User: The target is a bacterial HEPN domain-containing protein, and the binder is an 84-residue minibinder.

Target sequence: MEKIVAHWVERAEYDLETAKVMLDTARYLYVAYMCQQAVEKLLKAIIAQQGKENLPIHNLNRLAQVVGITDDMDAEQFNFLAELTPYCIEARYGDYKESLAEIINKEKAIEIYEMTQEIFKWLYRRIV

Starting binder sequence: QLSPREQVLRALQRHANFYLRFAEEADSDEVDDVREAGEDFSQFVSMLRDDGGDDDDAEFTDEEEALIQARKDAADDAFDRALQ

Predicted complex (target, then binder):
């Protein structure tokens, strides 16, 4: 594994582990934030492995398009990445944070984390 | 058994330790921003631990959570620039 790819993968793994800690400590909004960060970094790891330059974007389906895996994704995966994308921004801002806290309860946070684990494994297969 | 607060602080410290290790291994001017961000993040985590005192169950305030996120974002940005 190239050094640059390994760094992206390690950061993605730390974000996913932090999402678990946030779930275990009942910080459900930050589960969503950390899950978005984990998937973004793993997609960027694959982009780096392809020899492409890093793109400073957070849109997960756009990153998946750059990787070239959108034809392999089903509708559930596509919709999940679309749902997950705004959490990197909306978790930061007070107006959106208060609204998201009402939506992302424990059951939703568990769902987000489990779906993230599944897509993380699916993406990880592309790391050599 | 770790408290919820300590579990979060340990997770944050692992991120800070990654940035510091990366900067140490690279040992070049291009990673100075990563080193500074990692040091700032590690010092911030230590401050949060000290501010909690003996109250391991203390929730982070909204201000503390915003600073945690801002410091992580700053370190990620510094790292991203170093990879370019």
């Amino acid at each position: 594994m190239e050094k640059i790819v390994a760094h992206w993968v390690e950061r993605a793994e730390y974000d996913l582990e932090t999402a678990k800690v946030m779930l275990d400590t009942a910080r459900y909004l930050y589960v969503a934030y950390m899950c978005q960060q984990a998937v973004e970094k793993l997609l960027k790891a694959i982009i780096a492995q392809q020899g492409k330059e890093n793109l400073p974007i957070h849109n997960l389906n756009r990153l998946a398009q750059v990787v070239g895996i959108t034809d392999d994704m089903d509708a559930e995966q596509f919709n999940f990445l679309a749902e997950l994308t705004p959490y990197c921004i909306e978790a930061r801002y007070g107006d959106y944070k208060e609204s998201l806290a009402e939506i992302i309860n424990k059951e939703k946070a568990i769902e987000i984390y489990e779906m993230t684990q599944e897509i993380f494994k699916w993406l990880y297969r592309r790391i050599v | 058994q770790l408290s919820p607060r300590e579990q979060v602080l340990r997770a944050l410290q692992r991120h800070a330790n990654f940035y510091l290790r990366f900067a140490e291994e690279a040992d070049s001017d291009e990673v100075d921003d990563v080193r500074e961000a990692g040091e700032d993040f590690s010092q911030f985590v230590s401050m949060l631990r000290d501010d909690g005192g003996d109250d391991d169950d203390a929730e982070f305030t909204d201000e503390e959570e915003a600073l945690i996120q801002a410091r992580k974002d700053a370190a990620d940005d510094a790292f991203d620039r170093a990879l370019q």

Where does the binder sit?

Reply: It lies against a largely helical face of the target that mixes charged, aromatic and aliphatic side chains. The binder's first and third helices supply most of the contacts. All structures and outcomes here are computed predictions, untested by experiment.

User: Would you expect Lys72→Arg to help the binder engage the target?

Reply: No, it is predicted to hinder engagement. Lys72, on the binder's third helix, forms a salt bridge with the target's Asp15 and packs against its Met34, close to its positive Lys41. Arginine keeps the charge, but the candidate has no reliable pose. Its broader tip may fit poorly here, and lysine stays.

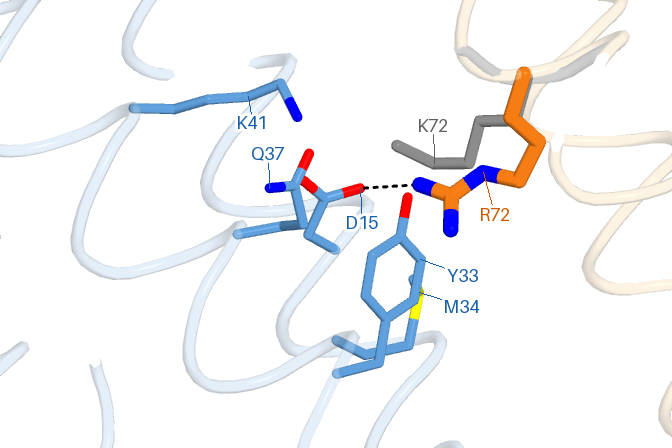
Lys72→Arg near the target's Asp15, Met34 and Lys41, with the old side chain gray, the new one orange and target residues blue. These views use one predicted model apiece and draw its polar contacts as dashes; only those that persist from model to model count as bonds in the text.

User: Is Glu65→Lys harmful or helpful to the complex?

Reply: Harmful, by prediction. Glu65, also on the third helix, pairs with the target's Arg27 and Lys97 and hydrogen-bonds to its Tyr30. With lysine, the binder's placement becomes uncertain, probably because a positive charge now faces positive neighbors. The starting binder remains the best design so far.

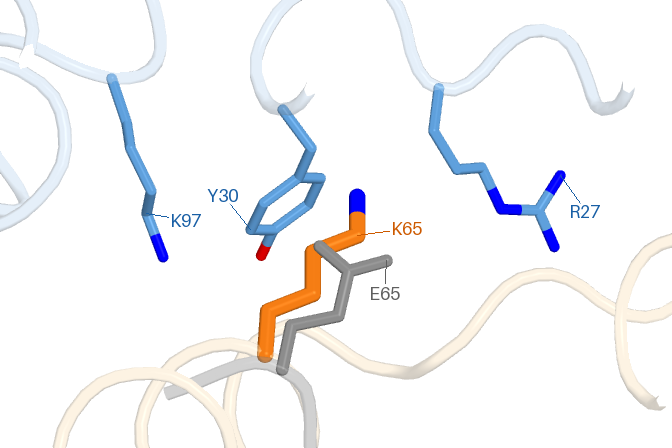
Glu65→Lys with the target's Arg27, Tyr30 and Lys97.

User: Is binding diminished in the Tyr19→Phe candidate?

Reply: No, predicted binding is enhanced. The edit removes a hydroxyl from a first-helix ring that only grazes the target's Arg11, both before and after. Elsewhere, the binder's Glu65 loses its salt bridge to the target's Arg27, so the contacts do not explain the gain. This becomes the best design so far, and Phe19 carries forward.

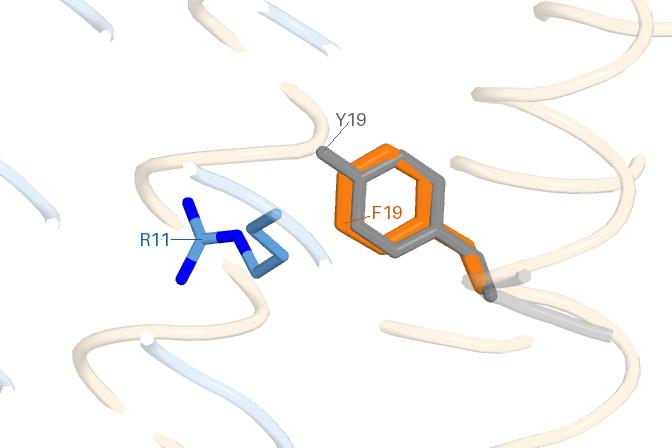
Tyr19→Phe beside the target's Arg11.

User: Should Asp73→Tyr help engagement?

Reply: No, it should hinder it severely. Asp73, on the third helix, hydrogen-bonds to the target's Tyr33 and forms a salt bridge with its Arg92. Tyrosine replaces a compact acid with a large neutral ring, and no dependable pose emerges. Lost charge, added bulk or both could be responsible, and the edit is dropped.

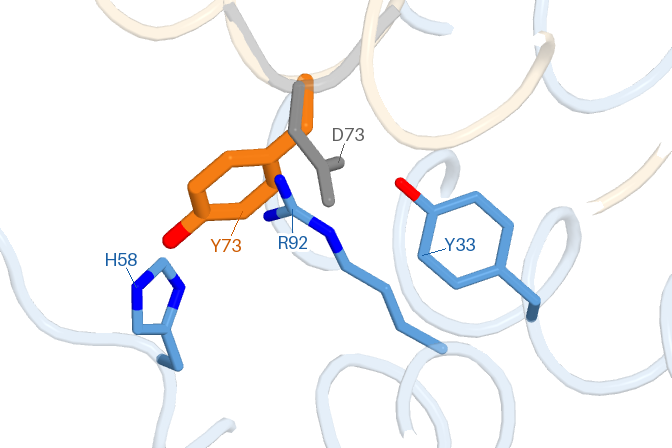
Asp73→Tyr with the target's Tyr33, His58 and Arg92.

User: Does Pro4→Ile harm or help the complex?

Reply: It is predicted to do great harm. Pro4 rests against the target's Thr25, and with isoleucine the binder has no well-defined position. That small contact hardly explains so large a loss. Proline often suits the beginning of a helix, so it may help shape the binder's first helix. It stays.

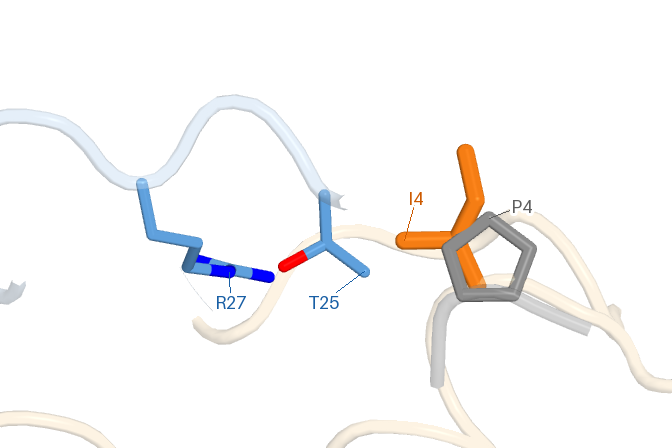
Pro4→Ile near the target's Thr25 and Arg27.

User: Is binding weakened by Arg21→Gln?

Reply: Yes, predicted binding is greatly weakened. Arg21 reaches from the binder's first helix to form a salt bridge with the target's Glu10. Glutamine is shorter and neutral, so it cannot make that charge pair, which may be why the pose becomes unreliable. Arginine is kept.

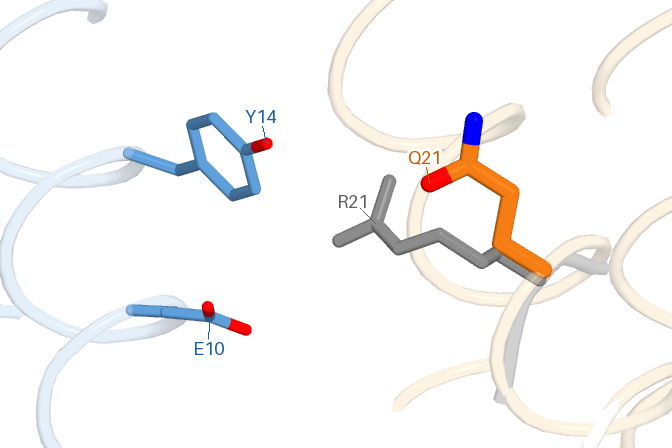
Arg21→Gln with the target's Glu10 and Tyr14.

User: Would you expect Val8→Leu to improve engagement?

Reply: No, it should be much worse. Val8, on the first helix, nestles against the target's Met22, Thr25 and Arg27. Leucine is also hydrophobic, yet the candidate cannot be placed with confidence. It branches farther from the backbone than valine, a shape that may suit this patch poorly. Valine stays.

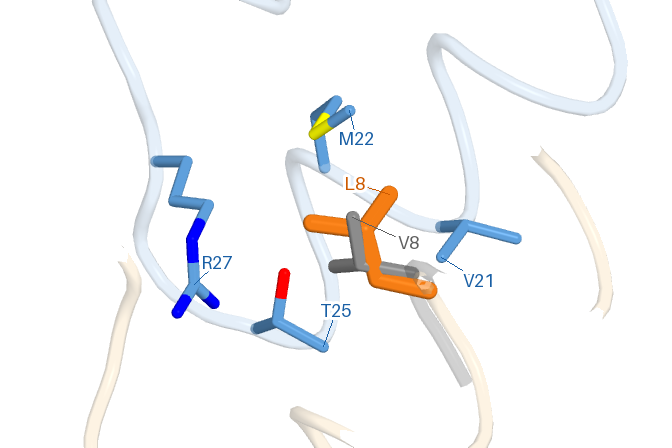
Val8→Leu, laid onto the earlier design's pose, with the target's Val21, Met22, Thr25 and Arg27.

User: With Phe19 now present, is Lys72→Arg harmful or helpful?

Reply: Very harmful, in the prediction. Lysine still pairs with the target's Asp15 between its Met34 and Lys41, and arginine again yields no trustworthy pose. Seeing this in both backgrounds suggests that shape matters here as well as charge. The Tyr19→Phe candidate remains the best design so far.

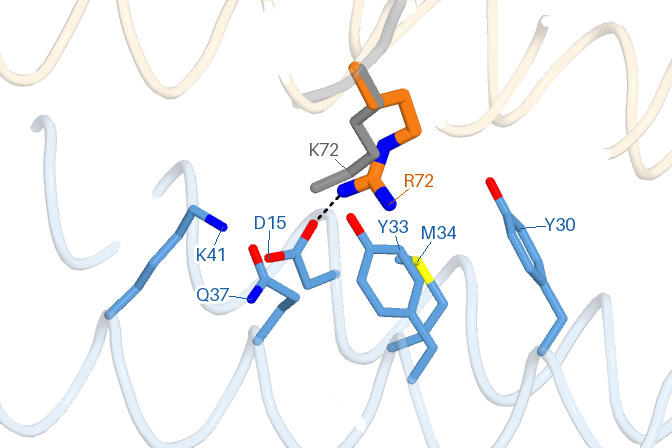
Lys72→Arg among the target's Asp15, Tyr33, Met34 and Lys41.

User: Is binding diminished in the Phe79→Glu candidate?

Reply: Yes, the modelled binding is diminished. Phe79, on the third helix, packs against the target's His7 and Arg11, whereas glutamate makes no lasting contact and the binder shifts. The binder's Glu30 and Asp40 gain salt bridges to the target's Lys3 and Arg11, respectively, but its Val8 leaves the target's Met22 and Thr25. The ring seems to hold the binder in register, and it is retained.

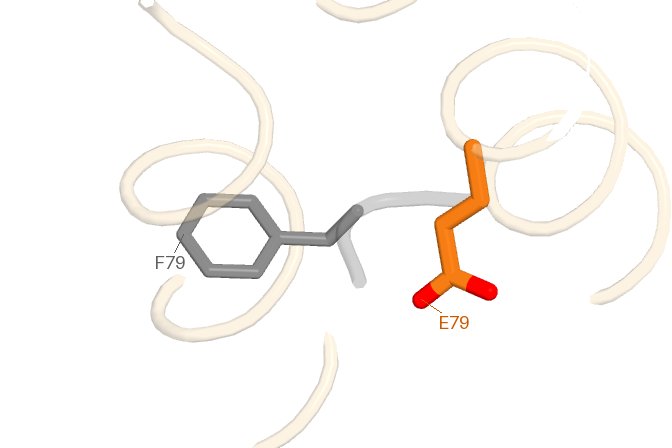
Phe79→Glu, with the old binder laid onto the new pose and no target residue close enough to be drawn.

User: Would you expect Asp80→Glu to help the binder engage?

Reply: Yes, it should help a great deal. Asp80, on the third helix, forms a salt bridge with the target's Arg11. Glutamate, one carbon longer, instead pairs with the target's Lys44, hydrogen-bonds to its Asn54 and packs against its Trp8 and Pro56. The extra reach appears to bring the acid to a fuller set of partners.

Elsewhere, the binder's His15 gains packing against the target's Arg11, its Arg21 hydrogen-bonds to the target's Tyr14, and its Glu65 recovers the bridge to the target's Arg27. With Phe19 and Glu80, this is the best design so far.

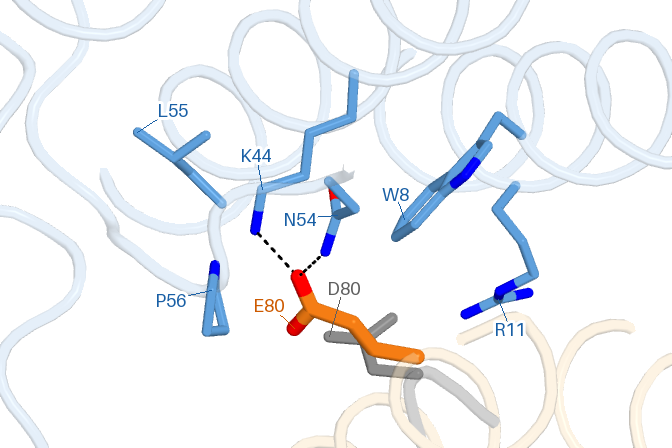
Asp80→Glu with the target's Trp8, Arg11, Lys44, Asn54 and Pro56.

User: Is Asp76→Asn harmful or helpful?

Reply: The prediction is that it is very harmful. Asp76, on the third helix, forms salt bridges with the target's Arg11 and Lys41, despite lying near its negative Asp15. Asparagine has nearly the same shape but no charge, and leaves the pose unresolved. That points to charge as the essential feature, so aspartate stays.

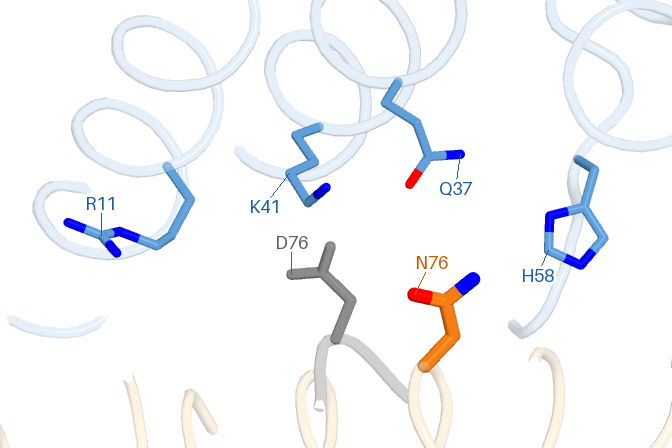
Asp76→Asn with the target's Arg11, Gln37 and Lys41.

User: Does Val8→Ile diminish binding?

Reply: No, predicted binding is about the same. Isoleucine keeps valine's packing against the target's Met22 and Thr25, and the binder's Asp73 gains packing against the target's Arg92. Isoleucine, like valine and unlike leucine, branches next to the backbone, which may be why it fits, although leucine was tried before Glu80 was present. With no clear gain, valine stays.

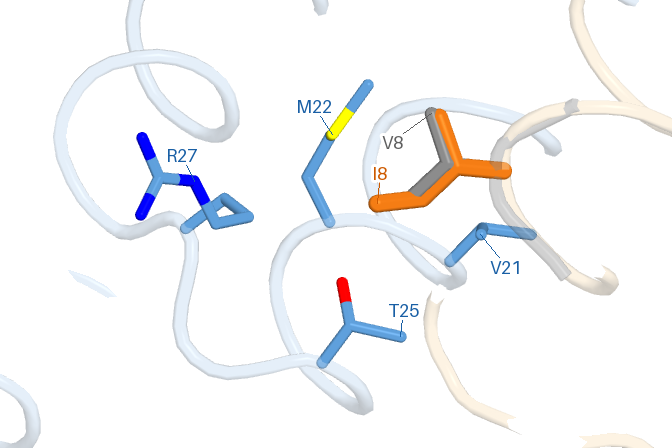
Val8→Ile near the target's Val21, Met22, Thr25 and Arg27.

User: Should Glu80→Leu help engagement?

Reply: No, it is expected to hinder it badly, leaving no credible pose. Leucine could in principle pack against the target's Trp8 and Pro56, but it cannot replace the salt bridge to the target's Lys44 or the hydrogen bond to its Asn54. Taken with the aspartate result, this suggests that both charge and reach matter. Glu80 is kept.

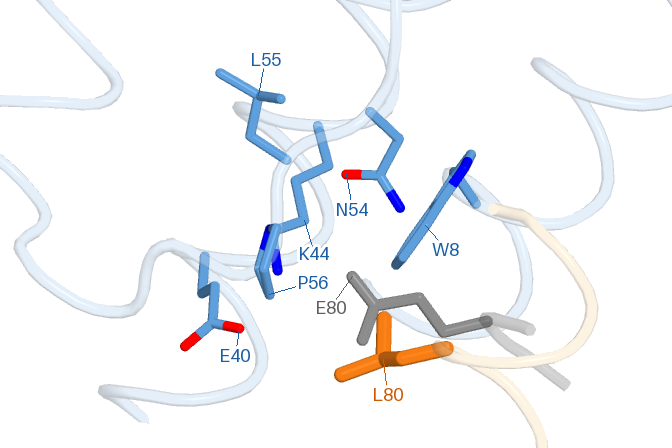
Glu80→Leu with the target's Trp8, Lys44, Asn54 and Pro56.

User: Is Glu59→Gln harmful or helpful to the complex?

Reply: Neither; it is predicted to be roughly neutral. This residue lies in a binder loop and only brushes the target's Arg27, whether charged or not. There seems to be no firm charge pair to lose, and the best design so far is unchanged.

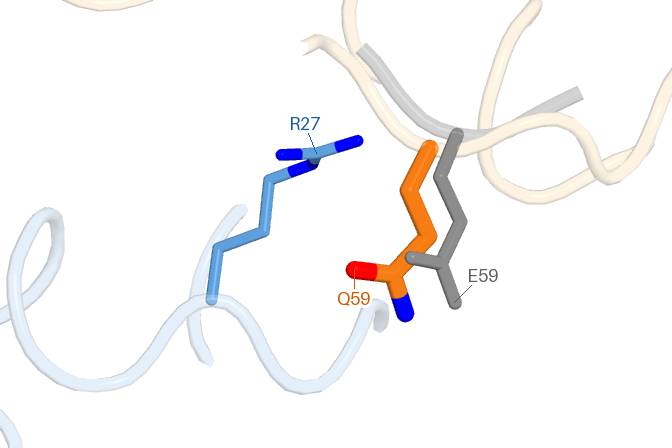
Glu59→Gln beside the target's Arg27.

User: Is binding diminished in the Phe18→Glu candidate?

Reply: Yes, predicted binding falls sharply. Phe18, on the first helix, packs against the target's His7, Glu10, Arg11 and Tyr14. Glutamate makes hydrogen bonds with the target's Arg11 and Tyr14, but packs only against the latter and brings negative charge close to the target's Glu10. The binder's His15 also loses its hold on the target's Arg11. The new polar contacts apparently cannot offset the lost packing and likely repulsion, so the ring stays.

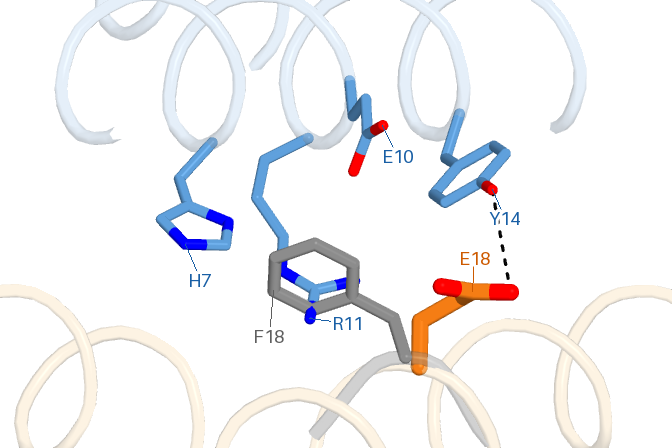
Phe18→Glu among the target's His7, Glu10, Arg11 and Tyr14.

User: Would you expect Gln69→Met to help engagement?

Reply: No, engagement seems unaffected in the prediction. Gln69, on the third helix, rests against the target's Tyr33. Methionine keeps that contact and adds the target's Tyr30 and Met34, as might be expected of a flexible hydrophobic chain. The wider packing brings no clear benefit, for reasons the contacts do not reveal, and glutamine stays.

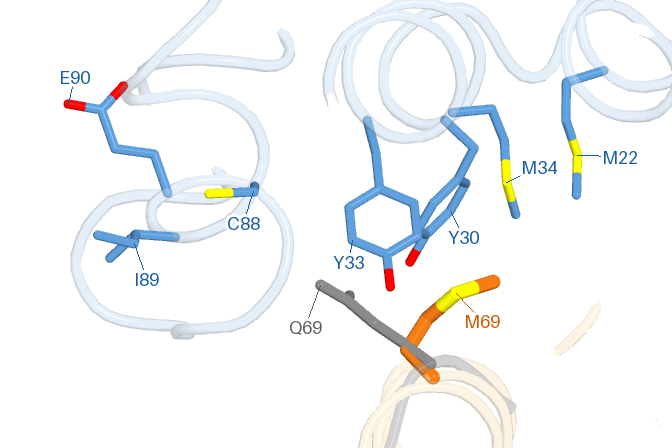
Gln69→Met with the target's Tyr30, Tyr33 and Met34.

User: Is Phe22→His harmful or helpful?

Reply: Very harmful, as modelled. Phe22, on the first helix, packs against the target's His7, and histidine keeps that contact while adding a hydrogen bond. However, the binder's Arg21 and Glu65 lose their hydrogen bonds to the target's Tyr14 and Tyr30, respectively, and its Glu80 sits near the target's like-charged Glu40. The local contacts do not explain the drop, though the smaller, more polar ring may unsettle the wider interface. The edit is dropped.

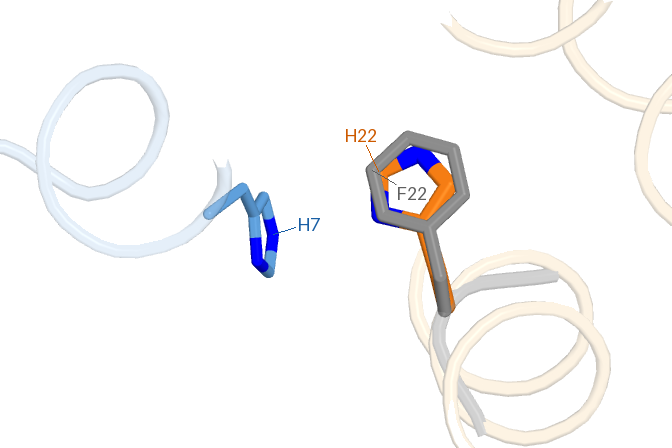
Phe22→His beside the target's His7.

User: Which design is best overall?

Reply: The Tyr19→Phe/Asp80→Glu candidate, which is predicted to be far better than the starting binder and has a confidently modelled interface.

Final binder sequence: QLSPREQVLRALQRHANFFLRFAEEADSDEVDDVREAGEDFSQFVSMLRDDGGDDDDAEFTDEEEALIQARKDAADDAFERALQ

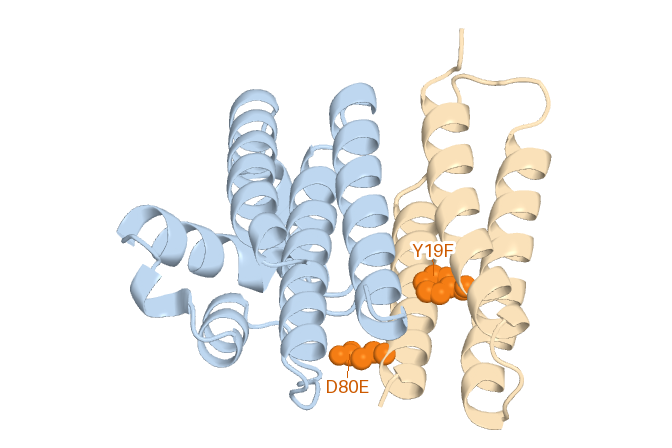
The whole final complex, with the target pale blue, the binder pale orange and the side chains changed by Tyr19→Phe/Asp80→Glu as orange spheres.

User: What does this target want from a binder?

Reply: The predictions favor phenylalanine at binder positions 18, 22 and 79, around the target's His7 and its helical neighbors, and also over tyrosine at 19. Near the target's Thr25, they favor proline at binder position 4 and valine or isoleucine at 8.

They also favor closely matched charges. The binder's Asp76 faces the target's Arg11 and Lys41, while its longer Glu80 reaches the target's Lys44 and Asn54. Its Glu65 and Asp73 suit the target's Arg27 and Tyr33 surroundings, and its Arg21 and Lys72 pair with the target's Glu10 and Asp15, respectively. Binder positions 59 and 69 look more tolerant.

The predictions argue against neutralizing or reversing those paired charges, or replacing the interface rings with polar side chains. Even similar-looking swaps call for care, since leucine at binder position 8 and arginine at 72 both fare poorly.